Mutating a nanobody against an IrrE N-terminal-like domain protein

The target was an IrrE N-terminal-like domain-containing protein from Bacillaceae. Its site spanned several strands, a short helix and the adjoining loops, and offered a mix of hydrophobic, polar and charged side chains. The binder was a 120-residue nanobody, numbered here sequentially along its chain. All structures and binding effects below were computed, not measured in a laboratory.

Target sequence: MIPDTVNVGGIDYKTQKVKDLMSDMDLYGQVTYHNNKIVIDDSMDEQRKEVVFVHELFHAILFEAGYDEHDEEMVRRVSNVLYQVLKDNEFNFNGEG

Starting nanobody: QVQLQESGGGLVQPGGSLRLSCAASGLTNDNNLMSWYRQAPGKERELVATTVSRTGSTQYADSVKGRFTISRDNAKNTVSLQMNSLKPEDTAVYYCNLIVLLRTHGIEYWGQGTQVTVSS

Predicted structure:
Amino acid sequence: MIPDTVNVGGIDYKTQKVKDLMSDMDLYGQVTYHNNKIVIDDSMDEQRKEVVFVHELFHAILFEAGYDEHDEEMVRRVSNVLYQVLKDNEFNFNGEG
Amino acid sequence: QVQLQESGGGLVQPGGSLRLSCAASGLTNDNNLMSWYRQAPGKERELVATTVSRTGSTQYADSVKGRFTISRDNAKNTVSLQMNSLKPEDTAVYYCNLIVLLRTHGIEYWGQGTQVTVSS
Repeated sequence: MIPDTVNVGGIDYKTQKVKDLMSDMDLYGQVTYHNNKIVIDDSMDEQRKEVVFVHELFHAILFEAGYDEHDEEMVRRVSNVLYQVLKDNEFNFNGEG
Repeated sequence: QVQLQESGGGLVQPGGSLRLSCAASGLTNDNNLMSWYRQAPGKERELVATTVSRTGSTQYADSVKGRFTISRDNAKNTVSLQMNSLKPEDTAVYYCNLIVLLRTHGIEYWGQGTQVTVSS
């Protein structure tokens, strides 16, 4: 399940789920850097949405870290592994005092 | 270069109807999302309805399903929102929103908003 809002470097990005956005793999998701929005094709199954979300999230992370140019091949490869790390592990860095 | 102009807002009685329109000037890209958002005083801006240029897909917030209809004229780059069975809770500033879908990222544009007031 993908979140409605994710904070990236102190900036809140909103998720907009859109049915039948596009069948092209490059357009199943999109990020707007100046308006902090992540758009996801809602016609995919949940695991596919999660994969695409992590891909766009990685673009947002790169942008907020100060990288204006993103190699799409690197993003695809790294984000696929990052998704598996997030899926296969439980992290709790906030503590639960 | 892309600019959005909303029209059609106003004062209407509960149960009445209004039709909002948004014209996108300067838009040359045919792969985009056009949406209506609304913001009531003291509340966050919320998505009301959206339509996809290439597929024609439409979606609605649960609070407006069955009452509102989004429609689009791609030749004129205009999106409309037909609002029927209006309730006081629909009172808000309605904003037209456009996301141009480029291969590397999206570019988002906002209109200035049009006021819709539903009261007796």

Each variant was compared with the parent sequence, meaning the best design up to that point.

The first mutation was L101F in CDR3, where leucine lay against target Q30. The variant's predicted affinity rose above the parent's, and it became the parent sequence. Phenylalanine kept Q30 and also reached target L21 and L27, while binder L33 let go of L21. The larger ring probably covered a hydrophobic patch that leucine could not span.

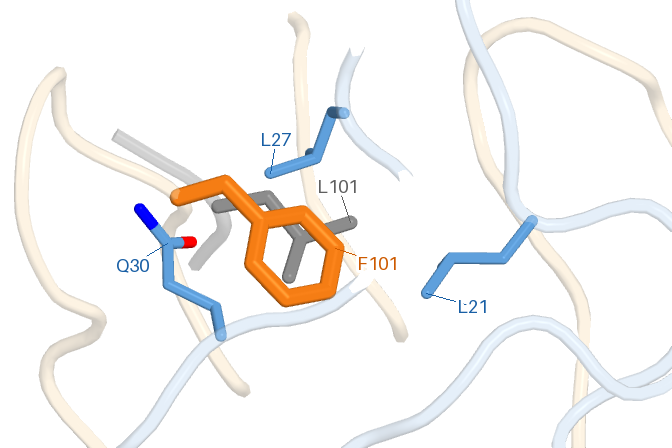
L101F beside target L21, L27 and Q30, with the old side chain gray, the new one orange and target residues blue. Here and below, any dashes link polar atoms that lie close in one sampled model; the text counts only contacts that most of the models share.

L33N/H105F changed CDR1 and CDR3. The leucine had touched target V18, and the histidine had rested on target Y33 and hydrogen-bonded to the target at Q30 through a backbone atom. With both applied, predicted binding was greatly reduced, and the parent stayed. No reliable pose emerged. A polar amide may have suited V18 poorly, but the two mutations could not be judged separately.

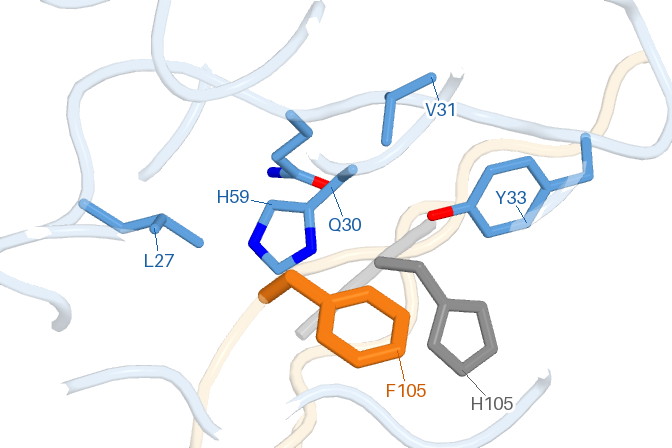
H105F near target L27, Q30, V31, Y33 and H59.

F101I replaced the ring that lay across target L21, L27 and Q30. This binder was expected to bind less strongly and was set aside. Its placement on the target was uncertain. Since leucine had also fared worse than phenylalanine, hydrophobicity alone seemed insufficient here, and a broad, flat side chain probably mattered.

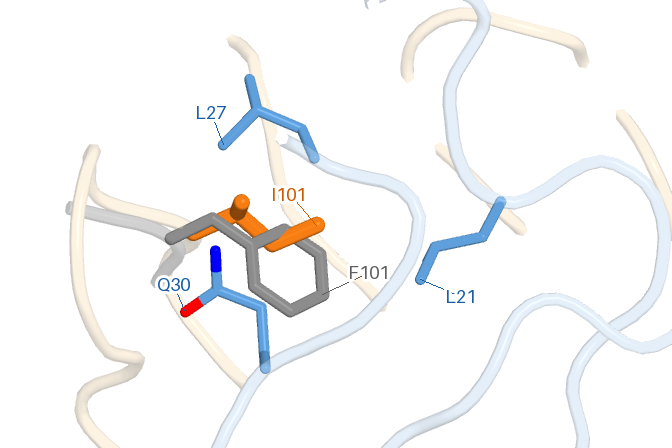
F101I with target L21, L27 and Q30.

T104D altered a CDR3 threonine that only grazed target Q30, Y33, H59, H70 and E72. The modelled hold on the target was essentially unchanged, so the threonine remained. Aspartate put a negative charge near target E72, but this peripheral position may have been exposed enough for water to soften the repulsion.

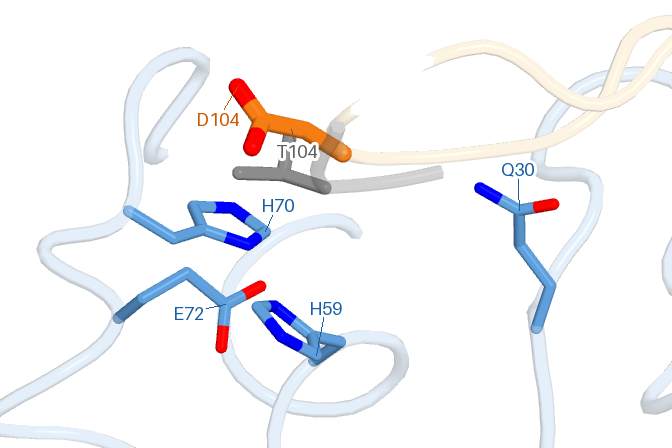
T104D near target Q30, H59, H70 and E72.

In Q59D/G106H, the original CDR2 glutamine had touched target V18 and K19 and hydrogen-bonded to the K19 backbone. The CDR3 glycine had paired backbone to backbone with target V31. The variant was predicted to bind worse and was dropped, with no dependable pose to inspect. Aspartate is shorter than glutamine and cannot donate a hydrogen bond, while histidine adds bulk where the backbones met. Either could have been responsible.

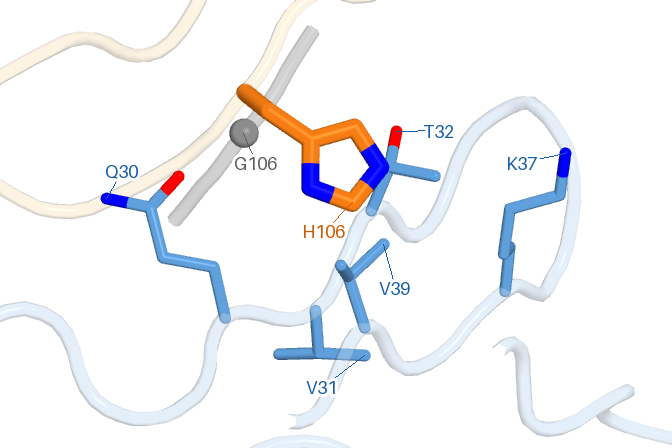
G106H with target Q30, V31, T32, K37 and V39.

N31R lengthened a CDR1 residue that had just brushed target S23 and L27. The change greatly increased predicted affinity and was carried forward. Arginine lay along target M25 and hydrogen-bonded to its backbone, a pairing that probably suited its long aliphatic stem and polar tip. CDR2 contacts shifted too: binder V52 moved from target L21 to D24 and M25, and binder T55 and S57 lost hydrogen bonds to the target backbone.

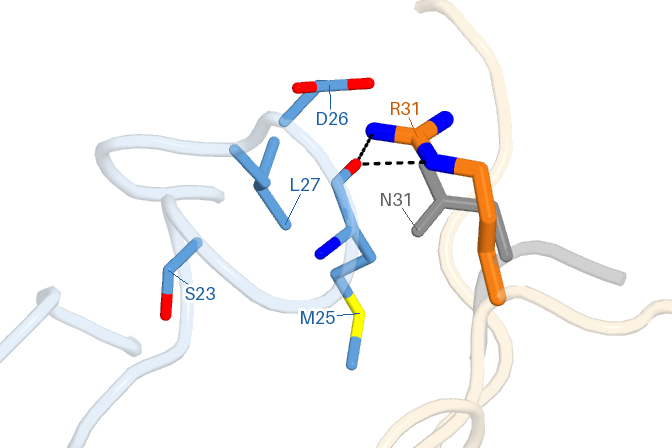
N31R beside target S23, M25, D26 and L27.

L102I exchanged a CDR3 residue whose contact was a backbone hydrogen bond with target Q30. Affinity probably stayed level with that of the parent, which was retained. Isoleucine made the same bond, as might be expected of a similar side chain that did no packing against the target.

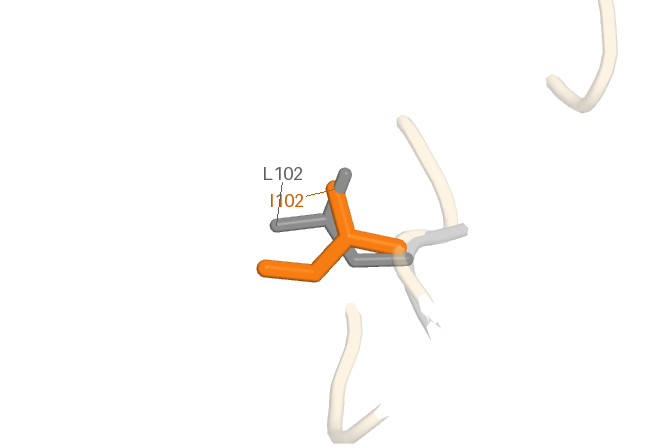
L102I, with no target residue close enough to be drawn.

N32Y/L33I changed neighbors in CDR1, an asparagine at the fringe of target M25 and a leucine against target V18. With these applied, predicted binding was enhanced, giving a new parent sequence. Tyrosine still only skimmed M25, and isoleucine kept V18. Elsewhere, binder S35 gained a hydrogen bond to target Q16 and binder E108 a backbone hydrogen bond with target N35, while CDR2 gave up some contact with target D24 and M25. The benefit may have come from a small reseating of the binder, and neither mutation could be credited alone.

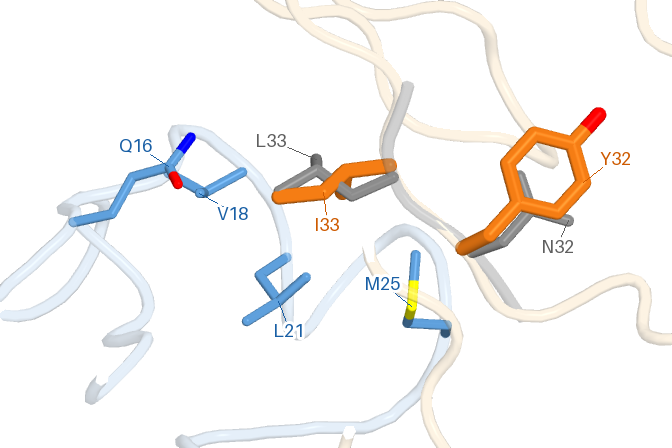
N32Y/L33I with target Q16, V18, L21 and M25.

E108N neutralized a CDR3 glutamate that formed a salt bridge with target K37, lay against K37 and N35, and shared a backbone hydrogen bond with N35. The resulting binder was expected to bind far less strongly and was rejected. It could not be placed on the target with confidence. In the loop as it then stood, the charge pair was probably an important anchor.

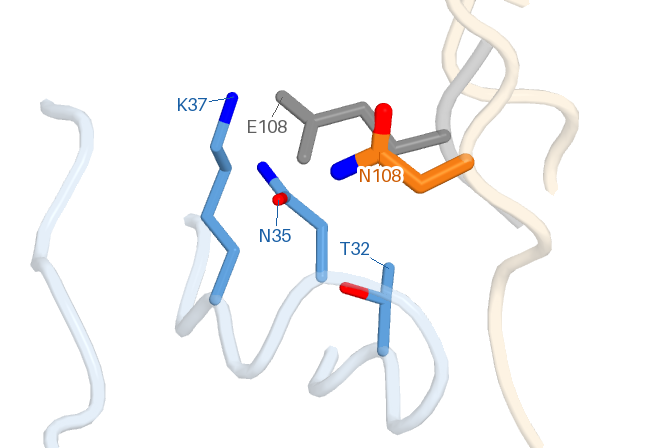
E108N near target T32, N35 and K37.

R31F/Y32N replaced the arginine bonded to the backbone of target M25 and the tyrosine that skimmed the same residue. The modelled hold loosened sharply, and the parent stood. Phenylalanine settled against target L21, M22 and L27, while asparagine found no lasting partner. Binder V52 and T55 shifted toward target L21 and D20, and binder S35 and L47 lost target Q16. The new hydrophobic contacts apparently did not repay the loss of the M25 anchor, although reverting position 32 may also have contributed.

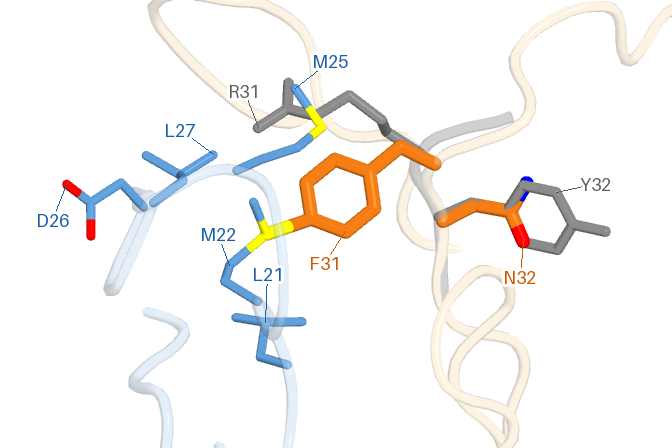
R31F/Y32N with target L21, M22, M25, D26 and L27.

R54I/Q59K/F101I touched CDR2 and CDR3. The arginine had lain on target D24 and M25, with a backbone hydrogen bond to D24, and the glutamine had touched target V18 and bonded to the backbone of K17 and K19. The phenylalanine by now covered target L21, M25, L27, Q30 and V39. The variant was predicted to bind much worse and was dropped, its pose unresolved. F101I had already been unfavorable alone, and lysine may have added repulsion near the target's lysines, but the individual costs were unknown.

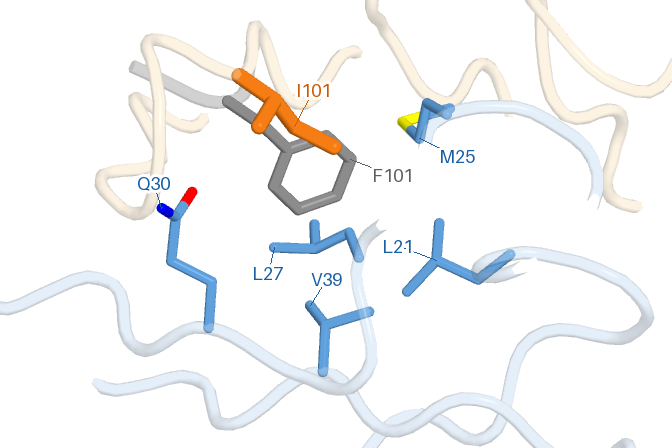
F101I near target L21, M25, L27, Q30 and V39, with the variant laid onto the earlier design's pose.

G106Y put a large ring on the CDR3 glycine whose backbone hydrogen-bonded with target Q30 and V31. The change greatly decreased predicted affinity and was discarded. No convincing complex was found. Together with the earlier histidine variant, this suggested that the close approach of the two backbones left little room for a side chain.

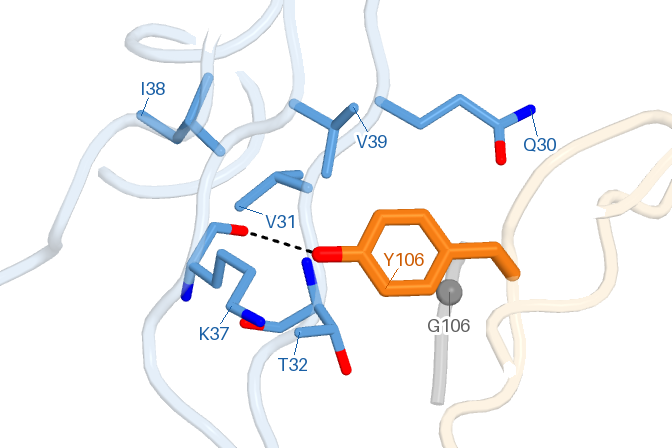
G106Y with target Q30, V31, T32, K37, I38 and V39.

L102G/R103P/E108N rewrote part of CDR3. The leucine had made a backbone hydrogen bond with target Q30, the arginine had hardly reached Q30, and the glutamate had engaged target N35 and K37. The variant's predicted affinity rose above the parent's, and all three mutations were carried forward. Glycine kept the backbone bond, and proline remained marginal to the interface. Asparagine gave up the salt bridge but lay against target T32 and N35 and hydrogen-bonded to the N35 backbone. Binder E44 gained a salt bridge with target K14, while binder I99 and W110 met target K37 and N35, respectively. Because E108N alone had been so costly, glycine and proline probably reshaped the loop in a way that accommodated it. A mutation's effect can depend on its neighbors.

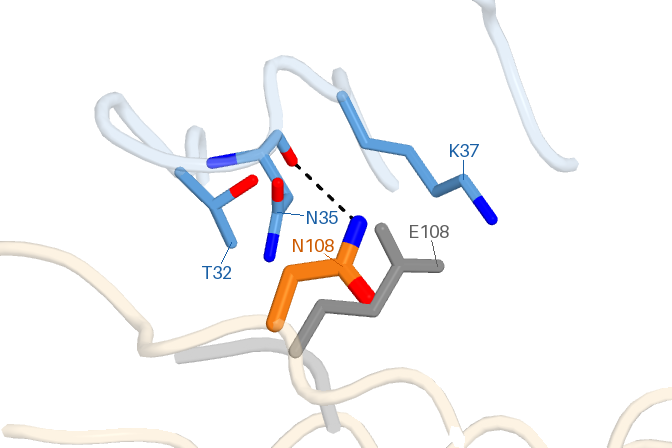
E108N, as part of the triple variant, beside target T32, N35 and K37.

S53N enlarged a CDR2 serine in slight contact with target D24 and M25. With it applied, predicted binding was greatly reduced, so serine was kept. Asparagine only brushed D24, and binder L47 and N97 even gained contacts with the target. The contacts did not explain the loss.

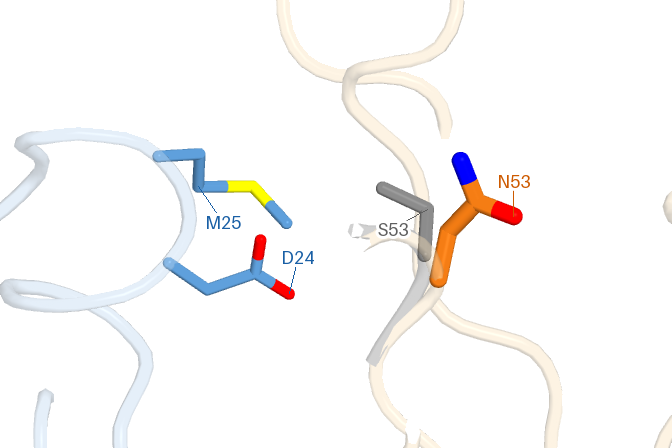
S53N near target D24 and M25.

G102R gave a long, charged side chain to the glycine that shared a backbone hydrogen bond with target Q30. This binder was expected to bind far less strongly and was not pursued. The bond survived, but binder V52 and R54 lost target D24, despite new packing by binder R31, I33 and L47. Leucine and isoleucine had been interchangeable here in the earlier loop, so the cause may have been the charge, or a need for glycine's flexibility once proline followed it.

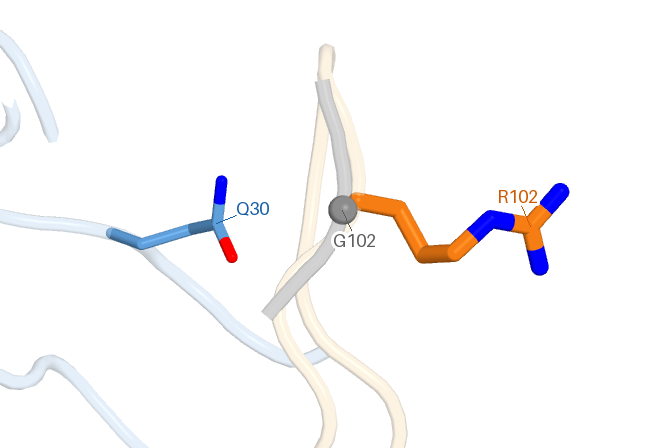
G102R with target Q30.

I99T/P103N made two CDR3 positions more polar. The isoleucine had rested on target K37, and the proline had only skirted target Q30. The modelled hold loosened, and the parent remained. Threonine hydrogen-bonded to K37, as did binder N97, and the new asparagine stayed peripheral, but the salt bridge from binder E44 to target K14 disappeared. Exposed hydrogen bonds may have been a poor trade for packing on the lysine, or the loop may have missed proline's rigidity.

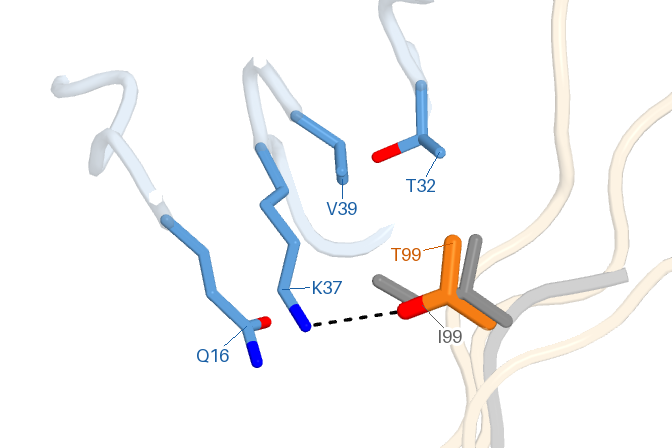
I99T near target Q16, T32, K37 and V39.

T55Y replaced a CDR2 threonine that lay against target D24 and hydrogen-bonded to it through both side chain and backbone. The variant was predicted to bind worse and was dropped. Tyrosine preserved the packing and the backbone bond but lost the side-chain bond, probably because its hydroxyl sat too far out. Binder R31 also came off target M25.

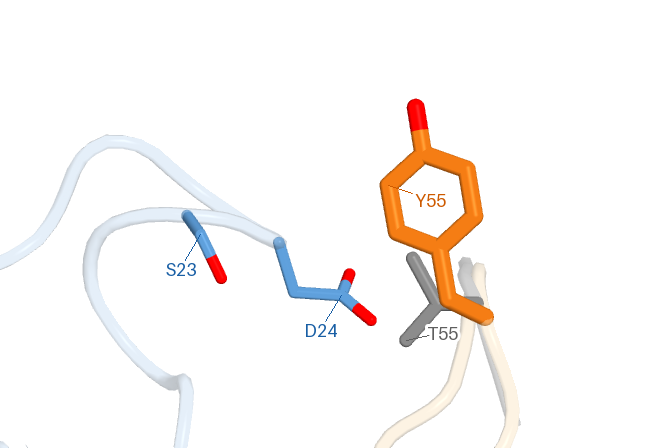
T55Y beside target S23 and D24.

The best design overall carried N31R/N32Y/L33I/L101F/L102G/R103P/E108N. It was predicted to bind far better than the starting nanobody, with a confidently modelled interface.

Final nanobody: QVQLQESGGGLVQPGGSLRLSCAASGLTNDRYIMSWYRQAPGKERELVATTVSRTGSTQYADSVKGRFTISRDNAKNTVSLQMNSLKPEDTAVYYCNLIVFGPTHGINYWGQGTQVTVSS

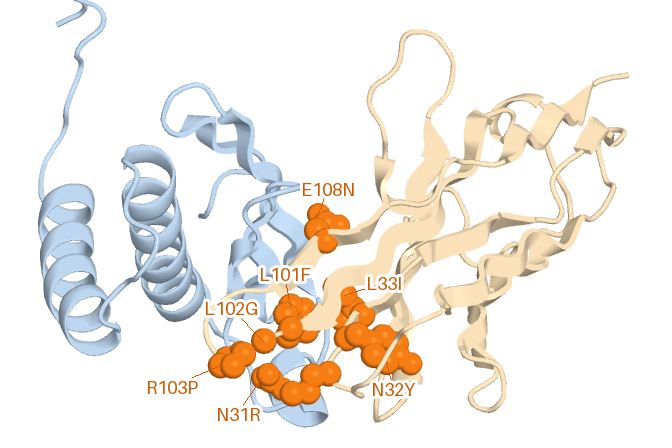
The whole final complex, with the target pale blue, the binder pale orange and the side chains that differ from the start as orange spheres.

For this target, the predictions favored an aromatic ring at binder position 101 over the patch around target L21, M25, L27 and V39, and arginine at binder position 31 against target M25. They favored glycine at binder position 106, where the backbone paired with target V31, and small hydroxyl-bearing residues at binder positions 53 and 55 near target D24. The preferred designs also kept an aliphatic residue at binder position 33 on target V18, glutamine at 59 along the target's K17 to K19 backbone, and isoleucine at 99 on target K37. Binder position 108 did well with glutamate facing target K37, or with asparagine when accompanied by binder G102 and P103. The predictions argued against isoleucine at binder position 101, bulk at 53, 55 or 106, arginine at 102 in the reshaped loop, and removing the charge at 108 on its own.